The starting design is an antibody Fv directed at a carboxypeptidase-like regulatory domain-containing protein from an unclassified Bremerella. All structures and binding outcomes described here are computed, and none has been measured.

Target sequence: MIRFTLLLTFALCVGCSNSMPSNVADVSGMVTVDGKPAPGAMVSFSPTGEGRTSFGLTDDTGHYRLVYTNEVPGALIGDHDVSINNTPPPGKPKPSVLVPAKFTQTGKLSAKVVPGEVNEINFALKSK

Starting design: VH: QVQLVQSGAEVKKPGASVKVSCKASGYSVDDNDMHWVRQAPGQGLEWMGEIAEVLLFRNYNEKFKSRVTMTRDTSTSTVYMELSSLRSEDTAVYYCARTGDTASLALWGQGTTVTVSS VL: DIQMTQSPSSLSASVGDRVTITCRASQGIYSKVAWYQQKPGKAPKLLIYSASKLETGVPSRFSGSGSGTDFTFTISSLQPEDIATYYCQQLKMPPYTFGQGTKLEIK

Predicted complex (target, then binder):
Amino acid sequence: MIRFTLLLTFALCVGCSNSMPSNVADVSGMVTVDGKPAPGAMVSFSPTGEGRTSFGLTDDTGHYRLVYTNEVPGALIGDHDVSINNTPPPGKPKPSVLVPAKFTQTGKLSAKVVPGEVNEINFALKSK
Amino acid sequence: QVQLVQSGAEVKKPGASVKVSCKASGYSVDDNDMHWVRQAPGQGLEWMGEIAEVLLFRNYNEKFKSRVTMTRDTSTSTVYMELSSLRSEDTAVYYCARTGDTASLALWGQGTTVTVSS
Amino acid sequence: DIQMTQSPSSLSASVGDRVTITCRASQGIYSKVAWYQQKPGKAPKLLIYSASKLETGVPSRFSGSGSGTDFTFTISSLQPEDIATYYCQQLKMPPYTFGQGTKLEIK
């Protein structure tokens, strides 16, 4: 249905909008440590290929959404090295759940960002 | 043409602080990360840290982490690097450098000479 | 931290010579290497990014190659204006370390 296709295309364009370059896809997920949410954790997705790192800060429930630029959510499509750092905001209490030090460096975590859909990528970490 | 213009040379005593500015001229690209690199006389390049536009993420070389602060003023397109508790070993030229589309340091400021002496 | 071991620390060559400089990373960095030229009293200038890609406006006599841990920077035919110190930098993970530099002189 041509009219139907045109409306759907407009909705998809708005959903992927001016803020979503064709080589970037939306990414969100949860960070937990031993089954507990890890708030105030900075998640970094560094492409293994060429391109800029995307960042996401976990909220009080351990959820993050990556930001590629201030105006573009997501991360580059492809494989990424992932690191997760404890970075409490200034003036806030230390989080009760801290990310183990081994995950604050690259080489322990990875992720693949695929085109077309919002990527839900969770990190269920073990302190030991 | 985008250019990075840094503040002028500084002479400081040991124990003081220095704050170096780096201003982008031309069309601002809000998406680019700003890095700071220093070079002691006759020595190589040493990466000090970065400040991202996104989430104001800061990443410091552990060597400087206790003494360095990087800040950004988006209203003036200016990034600052402050180094405290200066020692004679901190005598160097300090560069700001900005990533291009490729994460490499495509654009460099002219450098700021900081001299720490009694 | 990833160390970048650059060789040689200095070299002297004649105009027209092929010049080769190497960097070795202490661990795999994919192709996340940049090469910079620094002339005396000036800021560094990006020449090569992603190990082998030429920055806009850089003469084609400059090239780079390698992946993983071993990287090579080449000047195919040395020119007088190429007197400089050359640095590699790894961009895989912070701290984004540089090699110690190679001072290039012309005989």
């Amino acid at each position: 249905m041509i009219r139907f296709t045109l409306l759907l295309t407009f909705a998809l364009c708005v959903g992927c909008s001016n803020s979503m370059p064709s080589n970037v896809a939306d990414v969100s997920g949860m960070v937990t440590v031993d089954g507990k949410p890890a708030p105030g954790a900075m998640v970094s997705f560094s492409p293994t290929g060429e391109g800029r790192t995307s960042f996401g800060l976990t909220d009080d429930t351990g959820h993050y959404r990556l930001v590629y630029t201030n105006e573009v959510p997501g991360a580059l499509i492809g494989d990424h090295d992932v690191s997760i750092n404890n970075t409490p905001p200034p003036g806030k209490p230390k989080p009760s759940v801290l990310v183990p030090a081994k995950f604050t460096q690259t080489g322990k975590l990875s992720a693949k960002v695929v085109p077309g859909e919002v990527n839900e990528i969770n990190f269920a970490l073990k302190s030991k | 043409q985008v250019q990075l213009v840094q503040s002028g040379a500084e002479v400081k005593k040991p124990g003081a602080s220095v704050k170096v500015s780096c201003k982008a001229s031309g069309y601002s690209v809000d998406d680019n990360d700003m890095h700071w690199v220093r070079q002691a006389p006759g020595q190589g390049l040493e990466w000090m840290g970065e400040i991202a536009e996104v989430l104001l993420f800061r990443n410091y070389n552990e060597k400087f982490k206790s003494r360095v602060t990087m800040t950004r003023d988006t209203s003036t397109s200016t990034v600052y690097m402050e180094l405290s508790s200066l020692r004679s070993e901190d005598t160097a030229v300090y560069y700001c450098a900005r990533t291009g589309d490729t994460a490499s340091l495509a654009l460099w400021g002219q450098g700021t000479t900081v001299t720490v002496s009694s | 931290d990833i160390q970048m071991t650059q060789s040689p620390s200095s070299l002297s060559a004649s105009v027209g010579d092929r010049v080769t400089i190497t960097c070795r990373a202490s661990q795999g960095i994919y192709s996340k290497v940049a090469w910079y030229q620094q002339k005396p009293g000036k800021a560094p200038k990006l020449l090569i990014y992603s190990a082998s890609k030429l920055e806009t406006g850089v003469p084609s006599r400059f090239s780079g190659s390698g992946s993983g841990t071993d990287f090579t920077f080449t000047i195919s035919s040395l020119q007088p204006e190429d007197i400089a110190t050359y640095y590699c930098q790894q961009l895989k993970m912070p701290p984004y370390t540089f090699g110690q530099g190679t001072k290039l002189e012309i005989k």

Numbering is sequential along each chain. Binder residues are marked HC (heavy chain) or LC (light chain), and unmarked residues belong to the target.

In CDR-H2, HC Ala52, Val54, Leu55 and Phe57 cover a largely hydrophobic patch around Met42, Phe55 and Val67. The light chain meets a more polar surface: LC Lys32 hydrogen-bonds to the backbone of Pro47 and Gly49, LC Lys53 forms a salt bridge with Glu50, and LC Tyr30 contacts Thr48 and Asp81. Each design is built from and compared with the reference, the best design up to that point.

## Design 1

Serine in place of LC Lys32 gives a large predicted loss. The lysine in CDR-L1 lies against Thr48 and donates hydrogen bonds to the neighbouring backbone, which serine is probably too short to reach. The variant has no reliable pose.

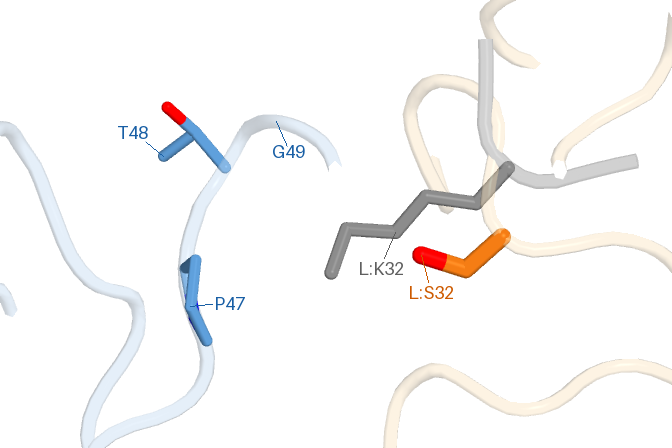
Serine in place of LC Lys32 near target Pro47, Thr48 and Gly49, with the old side chain gray, the new one orange and the target blue. Throughout, dashed lines are the polar contacts of just the one model drawn; the description keeps to bonds found in a majority of the models.

## Design 2

With isoleucine in place of LC Tyr30 and aspartate in place of LC Ser50, the Fv is a much poorer predicted binder. It cannot be placed with confidence. Isoleucine lacks the hydroxyl for tyrosine's hydrogen bond to Asp81, and aspartate puts a negative charge near Glu50, which the serine only grazes. Either could be responsible.

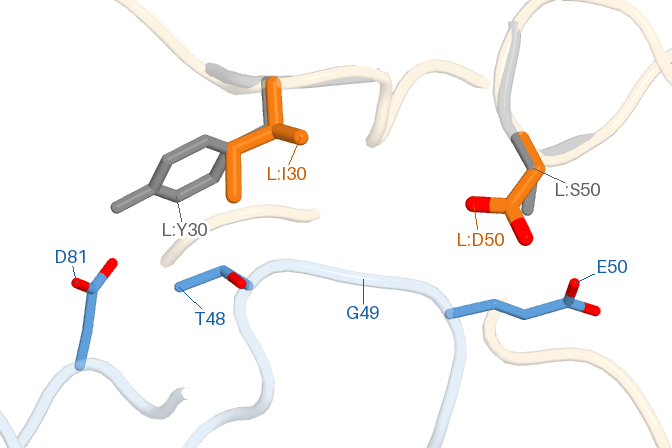
Isoleucine at LC 30 and aspartate at LC 50, laid onto the earlier pose beside Thr48, Glu50 and Asp81.

## Design 3

Serine in place of HC Asp30, threonine in place of HC Ala52 and asparagine in place of HC Thr102 together produce a predicted gain. HC 30 has no stable contact in either form, HC 52 still rests on Phe55, and HC 102 still rests on Glu50. These contacts neither explain the gain nor single out a replacement. This design becomes the reference.

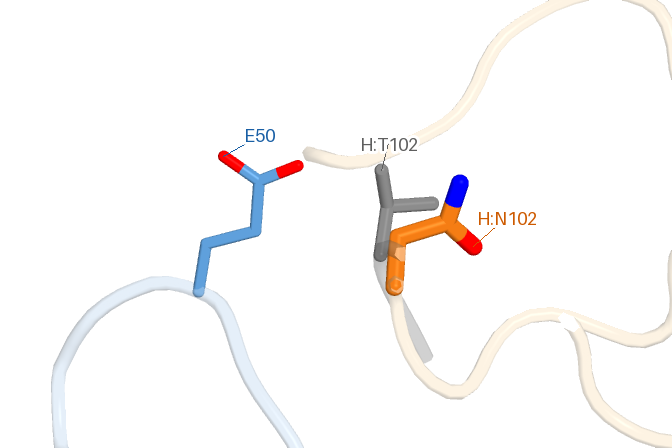
Asparagine in place of HC Thr102, beside Glu50.

## Design 4

Tyrosine in place of HC Leu55 makes a better predicted binder. In the reference, the leucine contacts Phe55 and Val67. Tyrosine keeps both and also reaches Met42, Gly56 and Leu57. Its broad ring probably covers this strand surface more fully, especially where Gly56 has no side chain in the way. The replacement is carried forward.

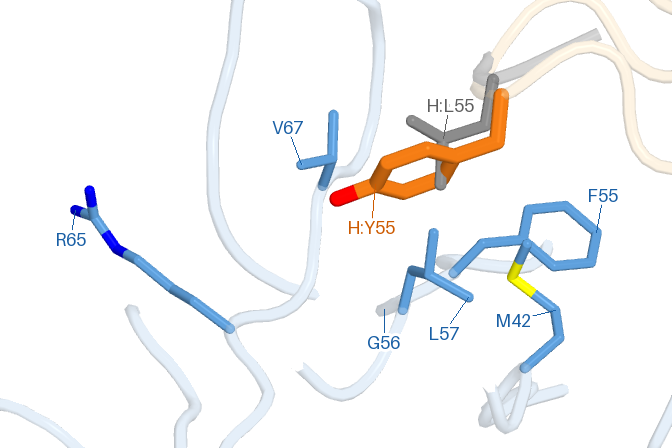
Tyrosine in place of HC Leu55, with Met42, Phe55, Gly56, Leu57 and Val67.

## Design 5

Alanine in place of HC Glu53 leaves predicted binding about unchanged. The glutamate forms a salt bridge with Arg52 and a hydrogen bond to Asn70, whereas alanine has only a backbone hydrogen bond to Asn70. The bridge seems to add little, perhaps because water competes for both charges. The reference keeps glutamate.

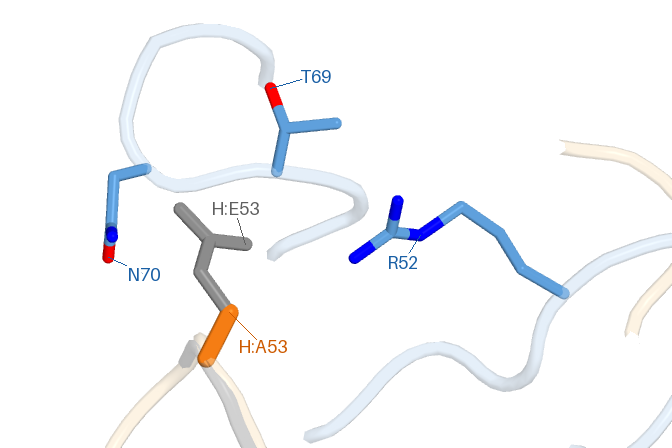
Alanine in place of HC Glu53, near Arg52, Thr69 and Asn70.

## Design 6

A large predicted loss follows from proline in place of HC Thr52 and phenylalanine in place of HC Tyr55. Proline still touches Phe55, and phenylalanine keeps the tyrosine's contacts apart from Val67. That small difference hardly accounts for the result. Proline may strain CDR-H2, or the tyrosine hydroxyl may matter, but the two effects are not separated.

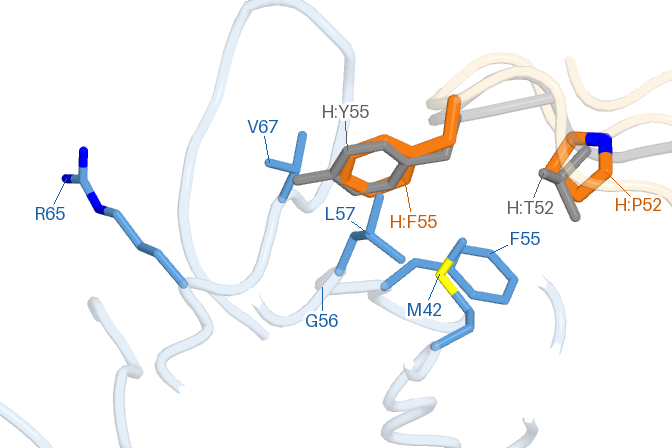
Proline at HC 52 and phenylalanine at HC 55, with Met42, Phe55, Leu57 and Val67.

## Design 7

Glutamate in place of HC Asp31, combined with arginine in place of LC Lys92, yields a better predicted binder. The lysine in CDR-L3 scarcely reaches Asp81, but arginine forms a salt bridge with it. Meanwhile, HC 31 gives up a backbone hydrogen bond to Arg52, and LC Lys32 loses its bond to Gly49. The new bridge is a plausible source of the gain, though it is not tested alone. Both replacements enter the reference.

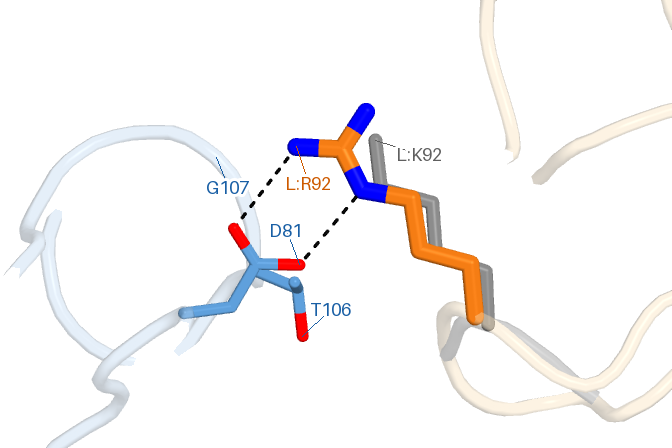
Arginine in place of LC Lys92, with Asp81, Thr106 and Gly107.

## Design 8

Proline in place of HC Asp101 and phenylalanine in place of LC Tyr49 bring no clear predicted change. HC 101 only skims Gly51 and Arg52 in either form. The framework ring at LC 49 loses most of its contact with Glu50, while HC Phe57 picks up Thr87. Neither replacement is retained.

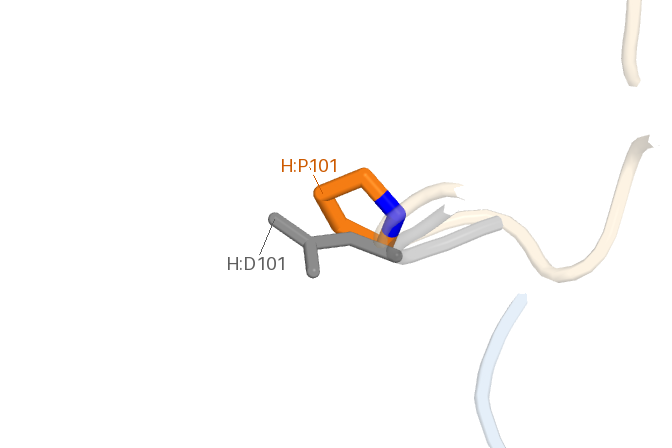
Proline in place of HC Asp101, with no target residue close enough to be drawn.

## Design 9

With tryptophan in place of HC Phe57 and glutamine in place of LC Met93, predicted binding stays level. Tryptophan keeps Met42, Phe55 and Asn85 and extends to Thr87. Glutamine stays against Thr106 and adds a hydrogen bond to it, and LC Ser50 gains one to Glu50. The added polar bonds may merely replace bonds to water. The reference stands.

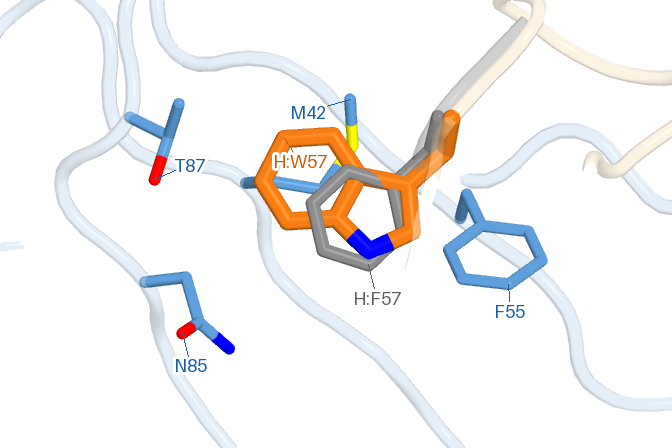
Tryptophan in place of HC Phe57, with Met42, Phe55, Asn85 and Thr87.

## Design 10

Serine in place of HC Asp33 is neutral for predicted binding. The aspartate barely meets Arg52, and serine has no lasting contact. Nearby, HC Asn32 gains contact with Arg52 and a hydrogen bond to the Thr53 backbone, while HC Phe57 trades Phe55 for Thr87. These shifts offer no net advantage, and aspartate stays.

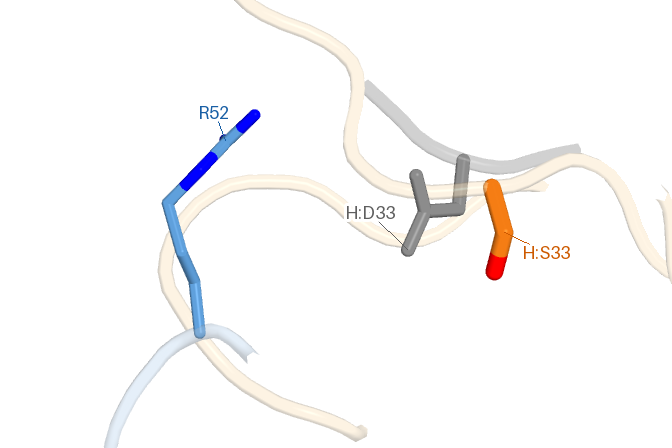
Serine in place of HC Asp33, near Arg52.

## Design 11

Serine in place of LC Lys32, now in the current reference, again makes a much poorer predicted binder. Here the lysine hydrogen-bonds to the Pro47 backbone, and with serine no dependable pose emerges. The intervening replacements evidently do not compensate for shortening this side chain and removing its charge.

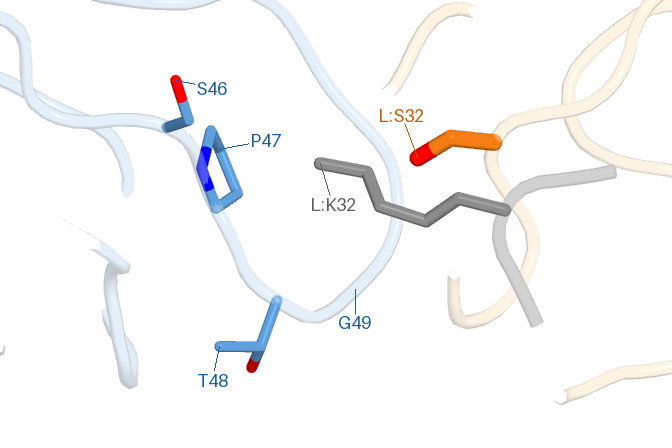
Serine in place of LC Lys32, beside Ser46, Pro47, Thr48 and Gly49.

## Design 12

Serine in place of HC Asn32 and isoleucine in place of HC Phe57 give neither a predicted gain nor a loss. HC 32 remains at the fringe of Arg52. Isoleucine holds Met42 and Phe55 but not Asn85, HC Tyr55 loses Gly56, and LC Ser50 gains a hydrogen bond to Glu50. HC 57 appears to need no aromatic ring. The reference is unchanged.

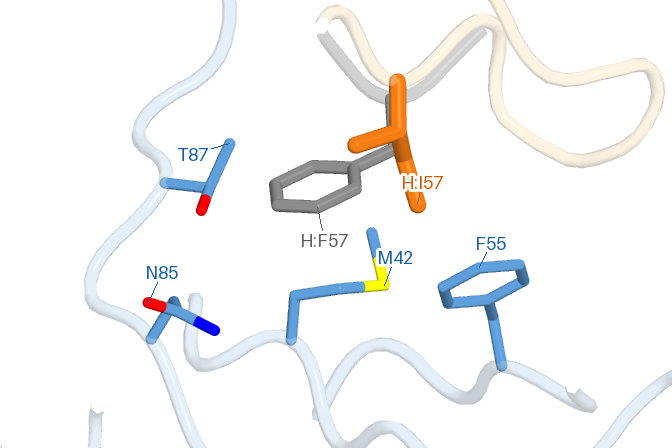
Isoleucine in place of HC Phe57, with Met42, Phe55, Asn85 and Thr87.

## Design 13

Glycine in place of LC Ser50 and serine in place of LC Arg92 cause a large predicted loss. LC 50 remains marginal to Glu50, but LC Ser92 has no bridge to Asp81 and only brushes Ser46. HC Asn102 also leaves Glu50, although LC Lys32 gains a hydrogen bond to Ser46. The missing bridge probably contributes, and glycine may also loosen CDR-L2.

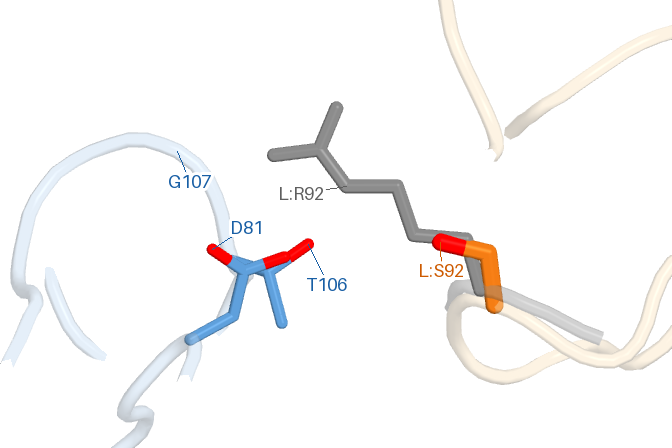
Serine in place of LC Arg92, with Asp81, Thr106 and Gly107.

## Design 14

Phenylalanine in place of HC Leu56, together with threonine in place of LC Arg92, makes a poorer predicted binder. HC 56 has no consistent target contact either way. Threonine only grazes Ser46 and Asp81, HC Tyr55 loses Val67, and LC Lys32 again bonds to Ser46. As in Design 13, a loss accompanies removal of the salt bridge, though a second replacement clouds the attribution.

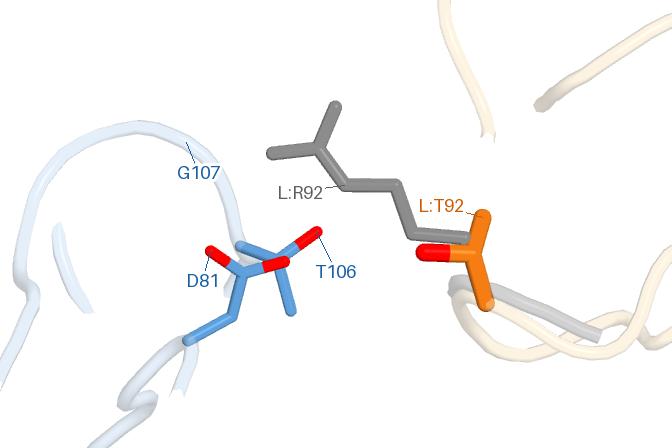
Threonine in place of LC Arg92, with Asp81, Thr106 and Gly107.

## Design 15

Arginine in place of LC Lys32 leaves predicted binding essentially as it was. Arginine keeps the backbone hydrogen bond to Pro47 and adds others to Gly49 and Gly51. Set beside the serine results, this suggests that a long, positively charged donor is what counts, with further bonds adding little. Lysine is retained.

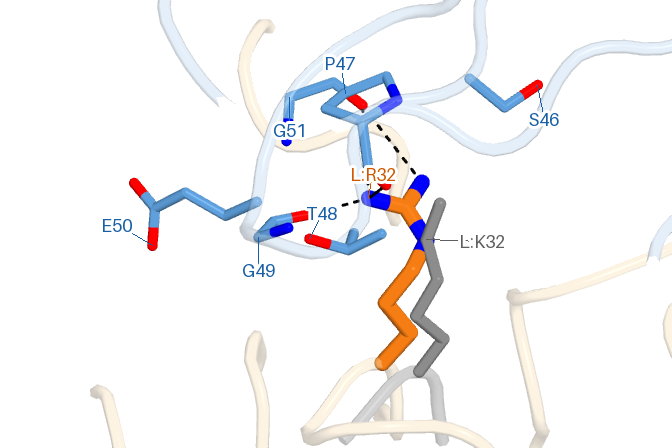
Arginine in place of LC Lys32, along the target segment from Ser46 to Gly51.

## Final design and target preferences

Design 7 is the best overall and is a far better predicted binder than the starting design, with a confidently modelled interface. It carries HC Ser30, Glu31, Thr52, Tyr55 and Asn102, together with LC Arg92.

Final design: VH: QVQLVQSGAEVKKPGASVKVSCKASGYSVSENDMHWVRQAPGQGLEWMGEITEVYLFRNYNEKFKSRVTMTRDTSTSTVYMELSSLRSEDTAVYYCARTGDNASLALWGQGTTVTVSS VL: DIQMTQSPSSLSASVGDRVTITCRASQGIYSKVAWYQQKPGKAPKLLIYSASKLETGVPSRFSGSGSGTDFTFTISSLQPEDIATYYCQQLRMPPYTFGQGTKLEIK

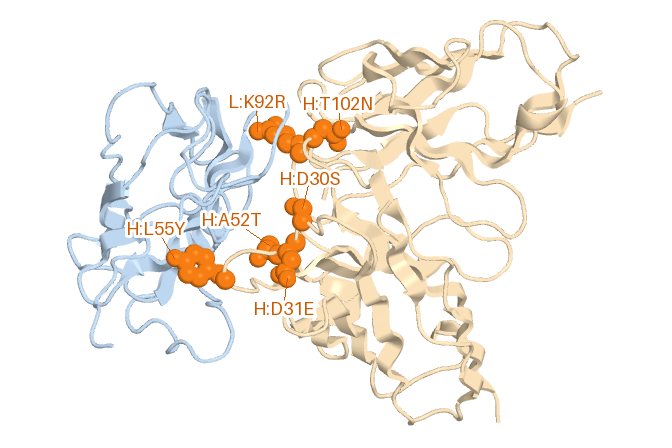
The final complex, with the target pale blue, the binder pale orange and side chains that differ from the start as orange spheres.

The predictions favor hydrophobic coverage of Met42, Phe55, Leu57 and Val67 by CDR-H2. Tyrosine is preferred to leucine at HC 55, supported by HC Thr52 and Val54, while HC 57 appears to accept phenylalanine, tryptophan or isoleucine. On the polar side, they favor lysine or arginine at LC 32 to reach the Pro47 backbone, and arginine at LC 92 to pair with Asp81. LC Tyr30 on Asp81 and LC Lys53 on Glu50 persist in the final interface, though neither is tested alone. HC 33 and HC 53 can lose their negative charge at little predicted cost.

The clearest thing to avoid is serine at LC 32. On evidence from paired replacements only, the predictions also disfavor short neutral residues at LC 92, isoleucine at LC 30 with aspartate at LC 50, and proline at HC 52 with phenylalanine at HC 55.